User: The target is an N-acetyltransferase from Paenibacillus.

Target sequence: MLLNIKSYIRKAQVAELFSYAVFPDDKSIEQAVQAYESNDAWQLYGYEDGELLVGMIGYEKSGDDLIVHHISVIPENRGLGYGRGMILEAMTKEKPKRVIAETDEEAVDFYRNIGFIVQSLGERYPGTERFRCVYEVDEAEEE

Starting minibinder: SRREEERRRRRRRKAKKVVKYIRREVKKGNKEEAIETLQQVIKEVGNEEVKRYYKQVLEEIMQ

Structure prediction before any mutation:
């Protein structure tokens, strides 16, 4: 279900999805877009339900690590498993040993509830506690 | 629209957290550092309503 949308990154639908993942102003959205445009390793995928992009995940694979840079779901579709589904599909595609995200107080419970181990990083930015979230991909007994 | 209202609420919520941090640092005796930080945040923010709010707080702190 993940569709590569990096070449469409400047479409209005994608800007809206960024507005749920970054501070929702034009400058912050532009900075996020430029980060993808300047980093060949950063990948951006959309999650479709019908003809509508309902979610987005942006990440890079660095060695055995899948580093999630942005993830968002439109308000109407939250709480229905789309975020977890996008992470699972990204893991299936990239087959990492670890999934890593850095997030804030508003989103940290999402990661905790789907099995990530969470560690506070303190207030890395004014007024915002940051959290490192790590999921070790199970290497159990696959032989 | 509903989505515009959510974005506006998120901007306000995040801005209030920044101001809370700034006021806390002033109370702790870190006024000069708090001023420098708020000035940097004002430079970086792209929303005019939030920028105005931060500038008002900056003026209050500098009185």

Expert: All structures and effects on binding described here are computed predictions, not measurements.

User: What does R10M/T37D/V41W/G46Y do to the starting binder?

Expert: Binder R10 hydrogen-bonds to the backbone of target S19 and V22 and lies against Y20 and P24. Binder T37 rests on target P126, which binder V41 only grazes, and binder G46 makes a backbone hydrogen bond to target D25. The mutant ranks worse, so the starting design remains the running best. It cannot be placed reliably on the target, and no single substitution can be blamed.

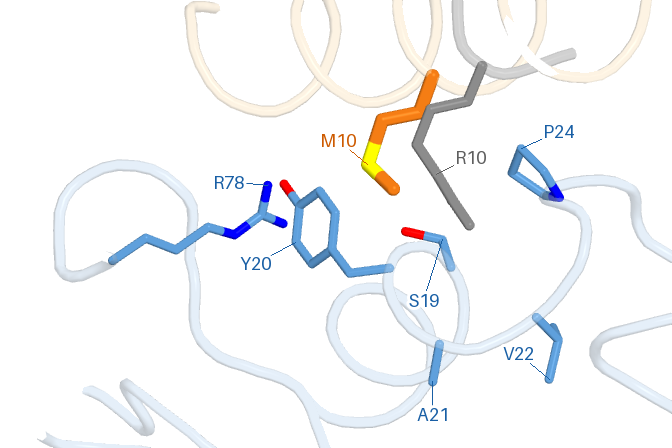
R10M is shown with target S19 to V22, P24 and R78, with the old side chain gray, the new one orange and the target blue. Only one of the repeated predictions is pictured each time, with dashes for its possible hydrogen bonds; some don't hold up in repeat predictions, and the text doesn't count them.

User: What about E6Y?

Expert: Binder E6, in helix 1, lies against target Y20 and P75 and forms a salt bridge with R78. The substitution is predicted to stabilize the complex greatly, and this mutant becomes the running best. Y6 keeps both packing partners and hydrogen-bonds to target R78, while binder R3 gains contact with target I74 and E76, and binder R7 with target Y20. An aromatic ring probably covers the tyrosine and proline surface better than a carboxylate does.

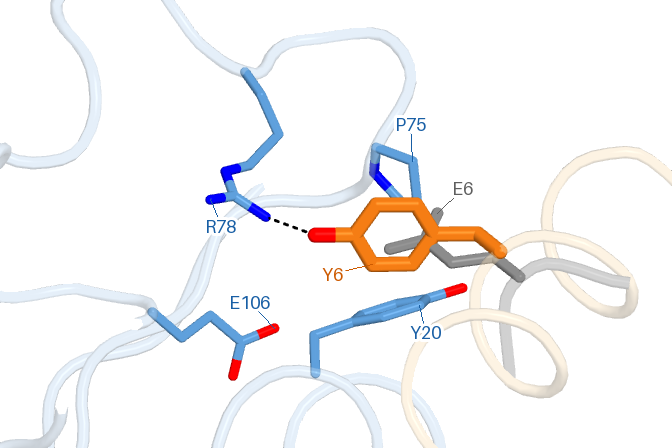
E6Y is shown with target Y20, P75, R78 and E106.

User: And Y6D at the same position?

Expert: This removes the ring lying on target Y20 and P75 and bonding to R78. The mutant ranks far worse, so Y6 stays. No dependable binding arrangement emerges, but aspartate is probably too short and polar to cover that surface.

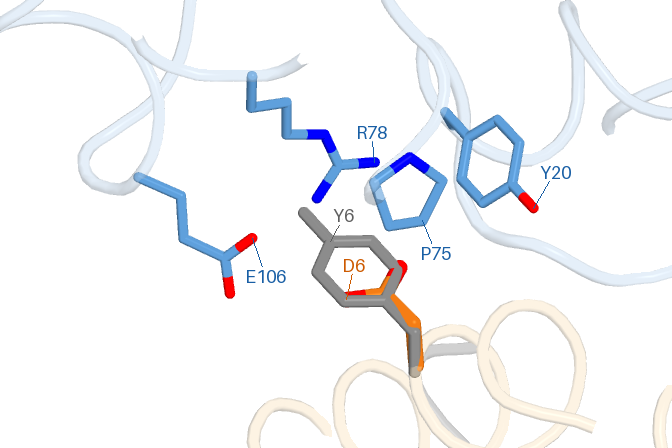
Y6D is shown beside target Y20, P75 and R78.

User: How does G46S fare?

Expert: Binder G46, in a loop, bonds to target D25 through its backbone. The substitution is predicted to be neutral and is not kept. Serine retains that bond and adds hydrogen bonds to target D25 and the K27 backbone, while binder V50 meets target F23. The new bonds may only repay the cost of taking polar groups out of water.

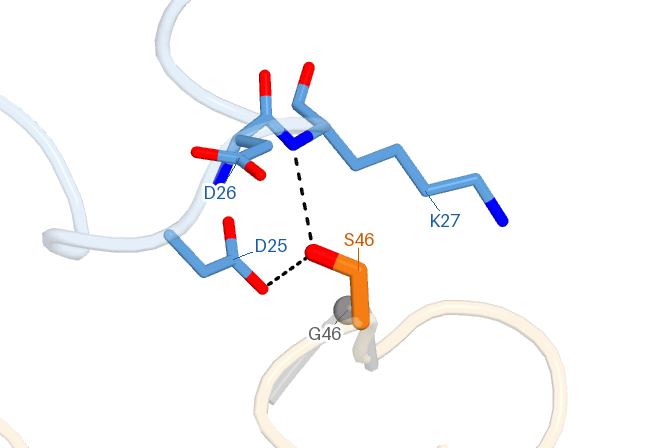
G46S is shown with target D25, D26 and K27.

User: What happens with R7T/V41L/G46S/Y54W?

Expert: Binder R7 forms a salt bridge with target E16, hydrogen-bonds to Y20 and touches S19, Y20 and P24. Binder G46 has its backbone bond to target D25, while binder V41 in helix 2 and Y54 in helix 3 have no lasting target contact. This mutant ranks better, and all four substitutions enter the running best.

T7 touches only target P24, L41 reaches target P126, and S46 bonds to target D25 and the backbone of D26 and K27. W54 has no consistent partner on the target. Binder V50 gains target F23, while binder R3 loses target Y20 and binder R10 loses target P24. Extra nonpolar packing from leucine may help, but the credit cannot be assigned, and G46S alone is neutral.

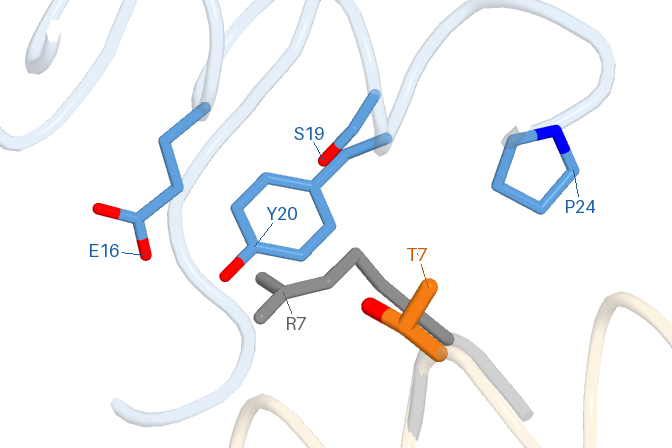
R7T is shown with target E16, S19, Y20 and P24.

User: What is the effect of K17L?

Expert: Binder K17, in helix 1, pairs with target E105 and touches G127. Leucine is predicted to be deleterious, so lysine stays. L17 still touches target G127 but cannot form the salt bridge, which likely explains the difference.

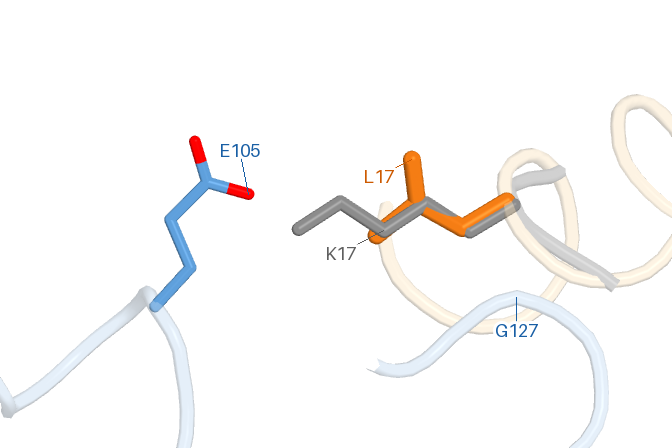
K17L is shown near target E105 and G127.

User: And E36A?

Expert: Binder E36, in helix 2, makes no persistent contact with the target. The mutant ranks about the same, leaving the running best unchanged. Alanine makes none either, so this side chain probably matters little to the interface.

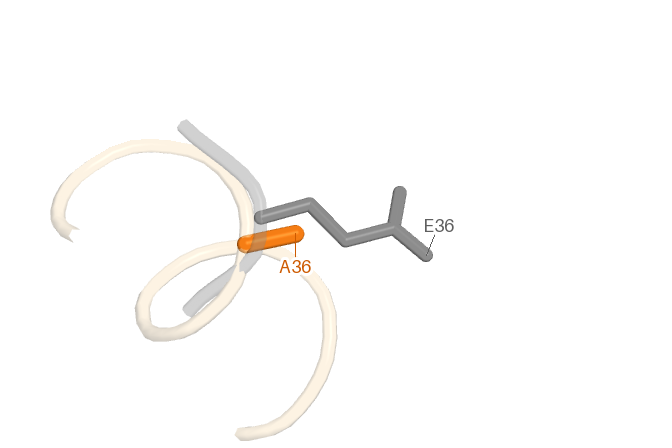
E36A is shown with no target residue close enough to draw.

User: How about R10K?

Expert: In the running best, binder R10 bonds to the backbone of target S19 and V22, lies against Y20 and E106, and forms a salt bridge with E106. Lysine is predicted to destabilize the complex severely and is not adopted. Its contacts cannot be modelled with confidence. Since the charge is preserved, the position probably depends on arginine's flat guanidinium group, which can donate hydrogen bonds across a wider span.

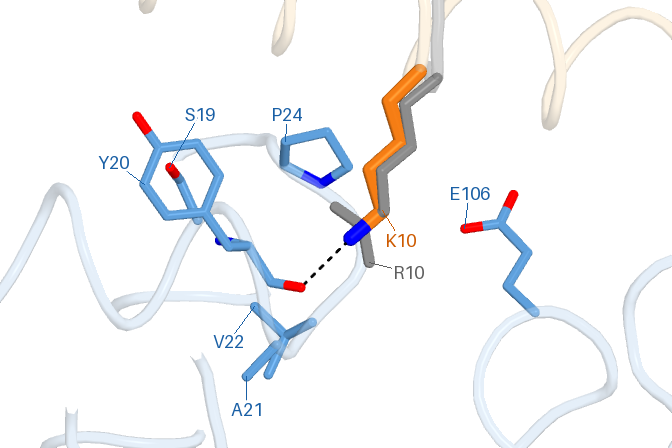
R10K is shown with target S19 to V22, P24 and E106.

User: What does T37E do?

Expert: Binder T37, in helix 2, rests on target P126. The mutant ranks worse and is set aside. E37 touches the same proline, so the contacts do not explain the result, although a negative charge may be unwelcome near this acidic target surface.

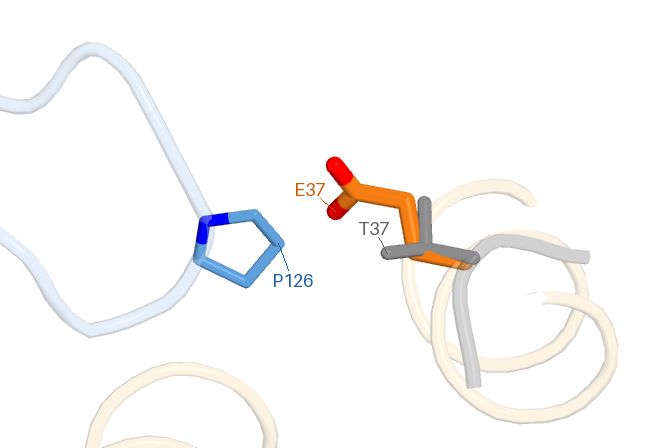
T37E is shown next to target P126.

User: What about S46Y?

Expert: Binder S46 hydrogen-bonds to target D25 and the backbone of D26 and K27. Tyrosine is predicted to destabilize the complex, so serine remains. Y46 leans on target K27 without those bonds, and binder V45 and V50 both lose target F23. The bulky ring probably pushes the binder's loop out of position.

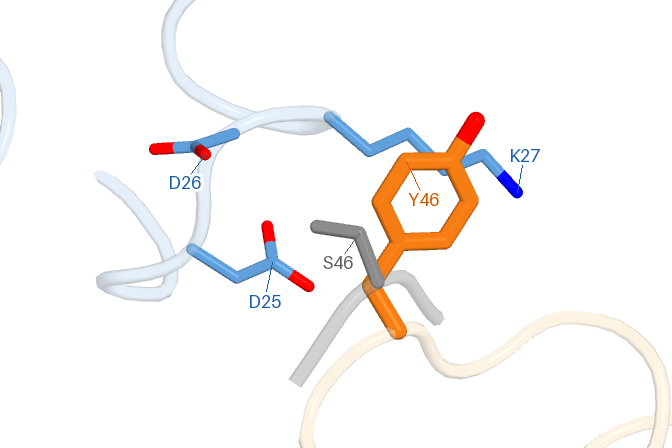
S46Y is shown with target D25, D26 and K27.

User: How does Y21R compare?

Expert: Binder Y21, in helix 1, lies across target E123, P126 and G127. This mutant ranks far worse and is dropped. R21 touches target P126, G127 and T128, but binder R24 loses its salt bridge to target E123, binder L41 leaves target P126, and binder V45 leaves target F23. The ring seems to seat this target loop in a way that a flexible, positive side chain cannot.

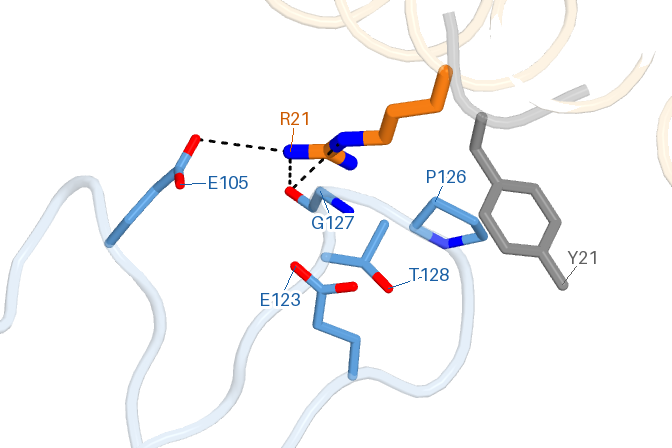
Y21R is shown with target E105, E123 and P126 to T128.

User: And S46K?

Expert: This replaces the binder serine bonded to target D25, D26 and K27. The substitution is predicted to be strongly deleterious and is not kept. K46 only brushes target D25 and K27, and binder V45 and V50 again lose target F23. With glycine and serine comparable and both larger residues worse, the position appears to need a small one.

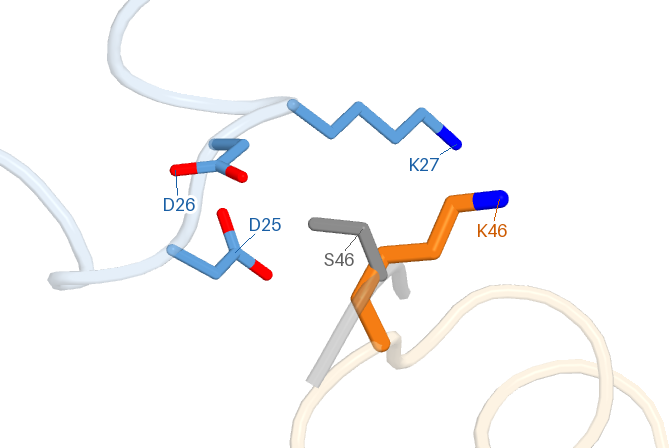
S46K is shown beside target D25, D26 and K27.

User: What happens with R3M?

Expert: Binder R3, near the start of helix 1, forms salt bridges with target E16 and E76 and contacts I74, P75 and E76. Methionine ranks far worse, so R3 stays. The mutant has no trustworthy placement, but a neutral side chain cannot pair with the glutamates, which may release this end of the helix.

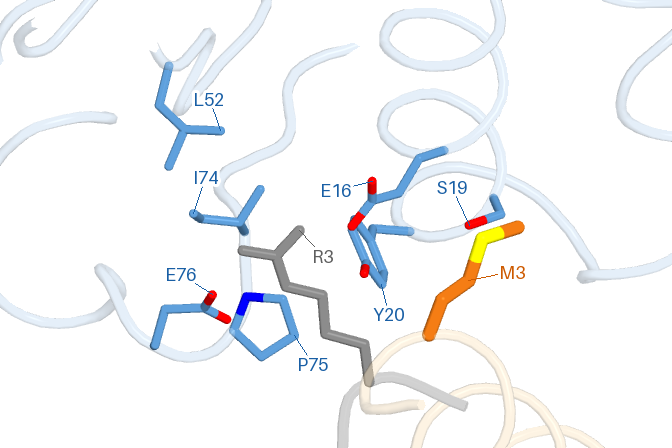
R3M is shown among target residues including E16, I74, P75 and E76.

User: What does R10N/R11I/Y21V/K43R do?

Expert: Binder R10 engages target S19, Y20, V22 and E106, and binder R11 lies on target F23 and P24, bonding to the P24 backbone. Binder Y21 covers target E123, P126 and G127, while binder K43 has no stable target partner. The combination is predicted to destabilize the complex greatly and is discarded. Its binding geometry is uncertain. Losing R10 and Y21 plausibly contributes, given the single mutants there, but none of these four substitutions is isolated.

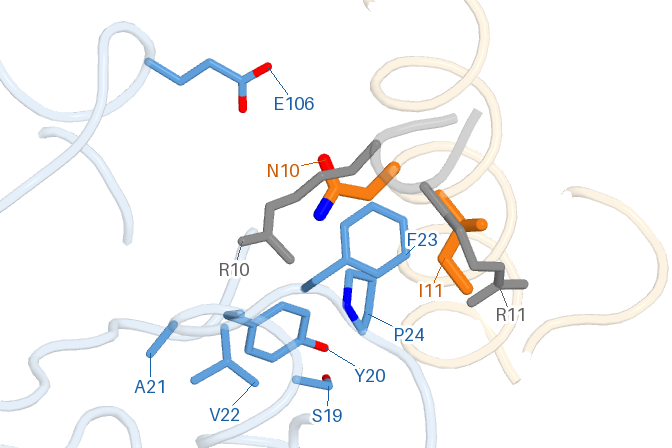
R10N and R11I are shown with target S19 to P24 and E106.

User: How about Y6E/T7R/K14E/L41V?

Expert: Binder Y6 contacts target Y20, P75 and R78, binder T7 touches target P24, and binder L41 touches target P126. Binder K14 lies on target F23 and forms salt bridges with D104 and E106. The mutant ranks far worse, and the running best stands. Its contacts cannot be predicted reliably. Three substitutions restore starting residues, one undoing the beneficial E6Y, and K14E may repel the two target acids, but their shares cannot be separated.

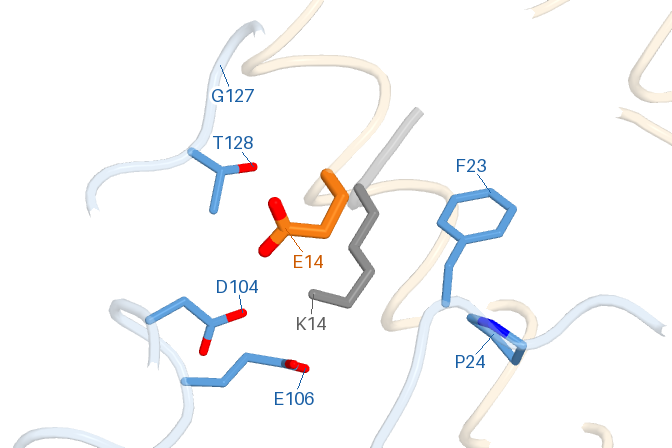
K14E, laid onto the earlier design's pose, is shown with target residues including F23, D104 and E106.

User: What is the effect of K51L?

Expert: Binder K51, in helix 3, has no sustained contact with the target. Leucine is predicted to be beneficial and joins the running best. L51 has no such contact either, but the nearby interface shifts. Binder K43 and N47 gain backbone hydrogen bonds to target K27 and D25, respectively. Binder S46 now rests against target K27 and loses its bonds to the D26 and K27 backbone, and binder V45 loses target F23. The effect may be indirect, through the binder's own helix packing, though the contacts do not settle this.

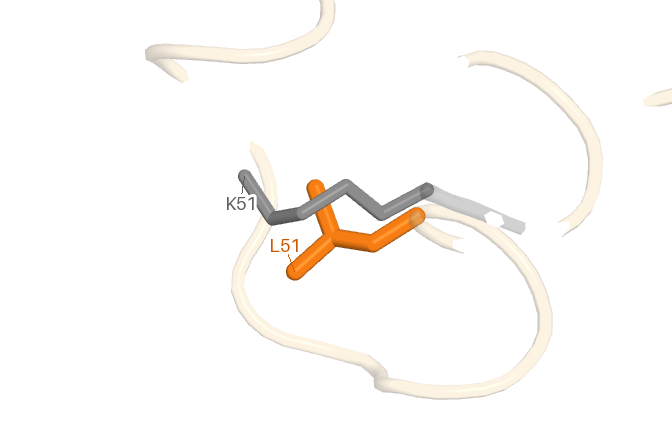
K51L is shown with no target residue within drawing range.

User: Which design is best overall?

Expert: It carries E6Y/R7T/V41L/G46S/K51L/Y54W and ranks far better than the start, with a confidently predicted interface.

Final sequence: SRREEYTRRRRRRKAKKVVKYIRREVKKGNKEEAIETLQQLIKEVSNEEVLRYWKQVLEEIMQ

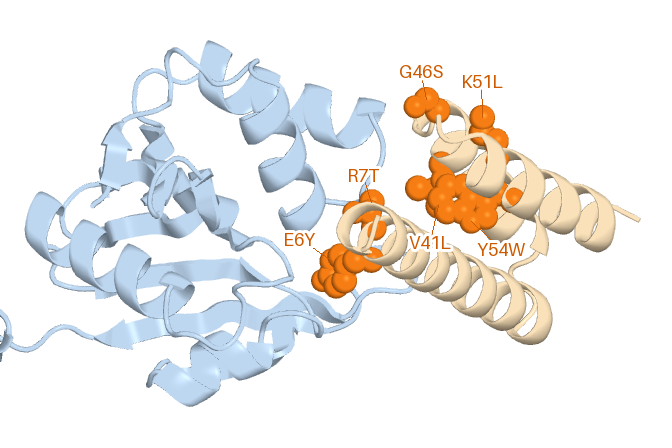
The whole final complex is shown with the target pale blue, the binder pale orange and the side chains that differ from the start as orange spheres.

User: What does this target want from a binder?

Expert: The predictions favor a positively charged helix 1 facing the target's acids: binder R3 at target E16 and E76, binder K17 at target E105, and specifically arginine at binder position 10, reaching target E106 and the backbone around S19 to V22. Binder R11, R13, K14 and R24 also make modelled contacts, though none is tested alone. Tyrosines are favored at binder position 6, against target Y20 and P75, and at position 21, against target P126 and G127.

Beyond that helix, the predictions favor glycine or serine at binder position 46 and leucine over lysine at 51. In the final model, binder L41 meets target Y125 and P126, and binder V50 and W54 meet target F23, although their individual value is unknown. They argue against removing the positive charge at binder position 3 or 17, even a lysine at 10, an acid at 6 or 37, arginine at 21, and a large side chain at 46.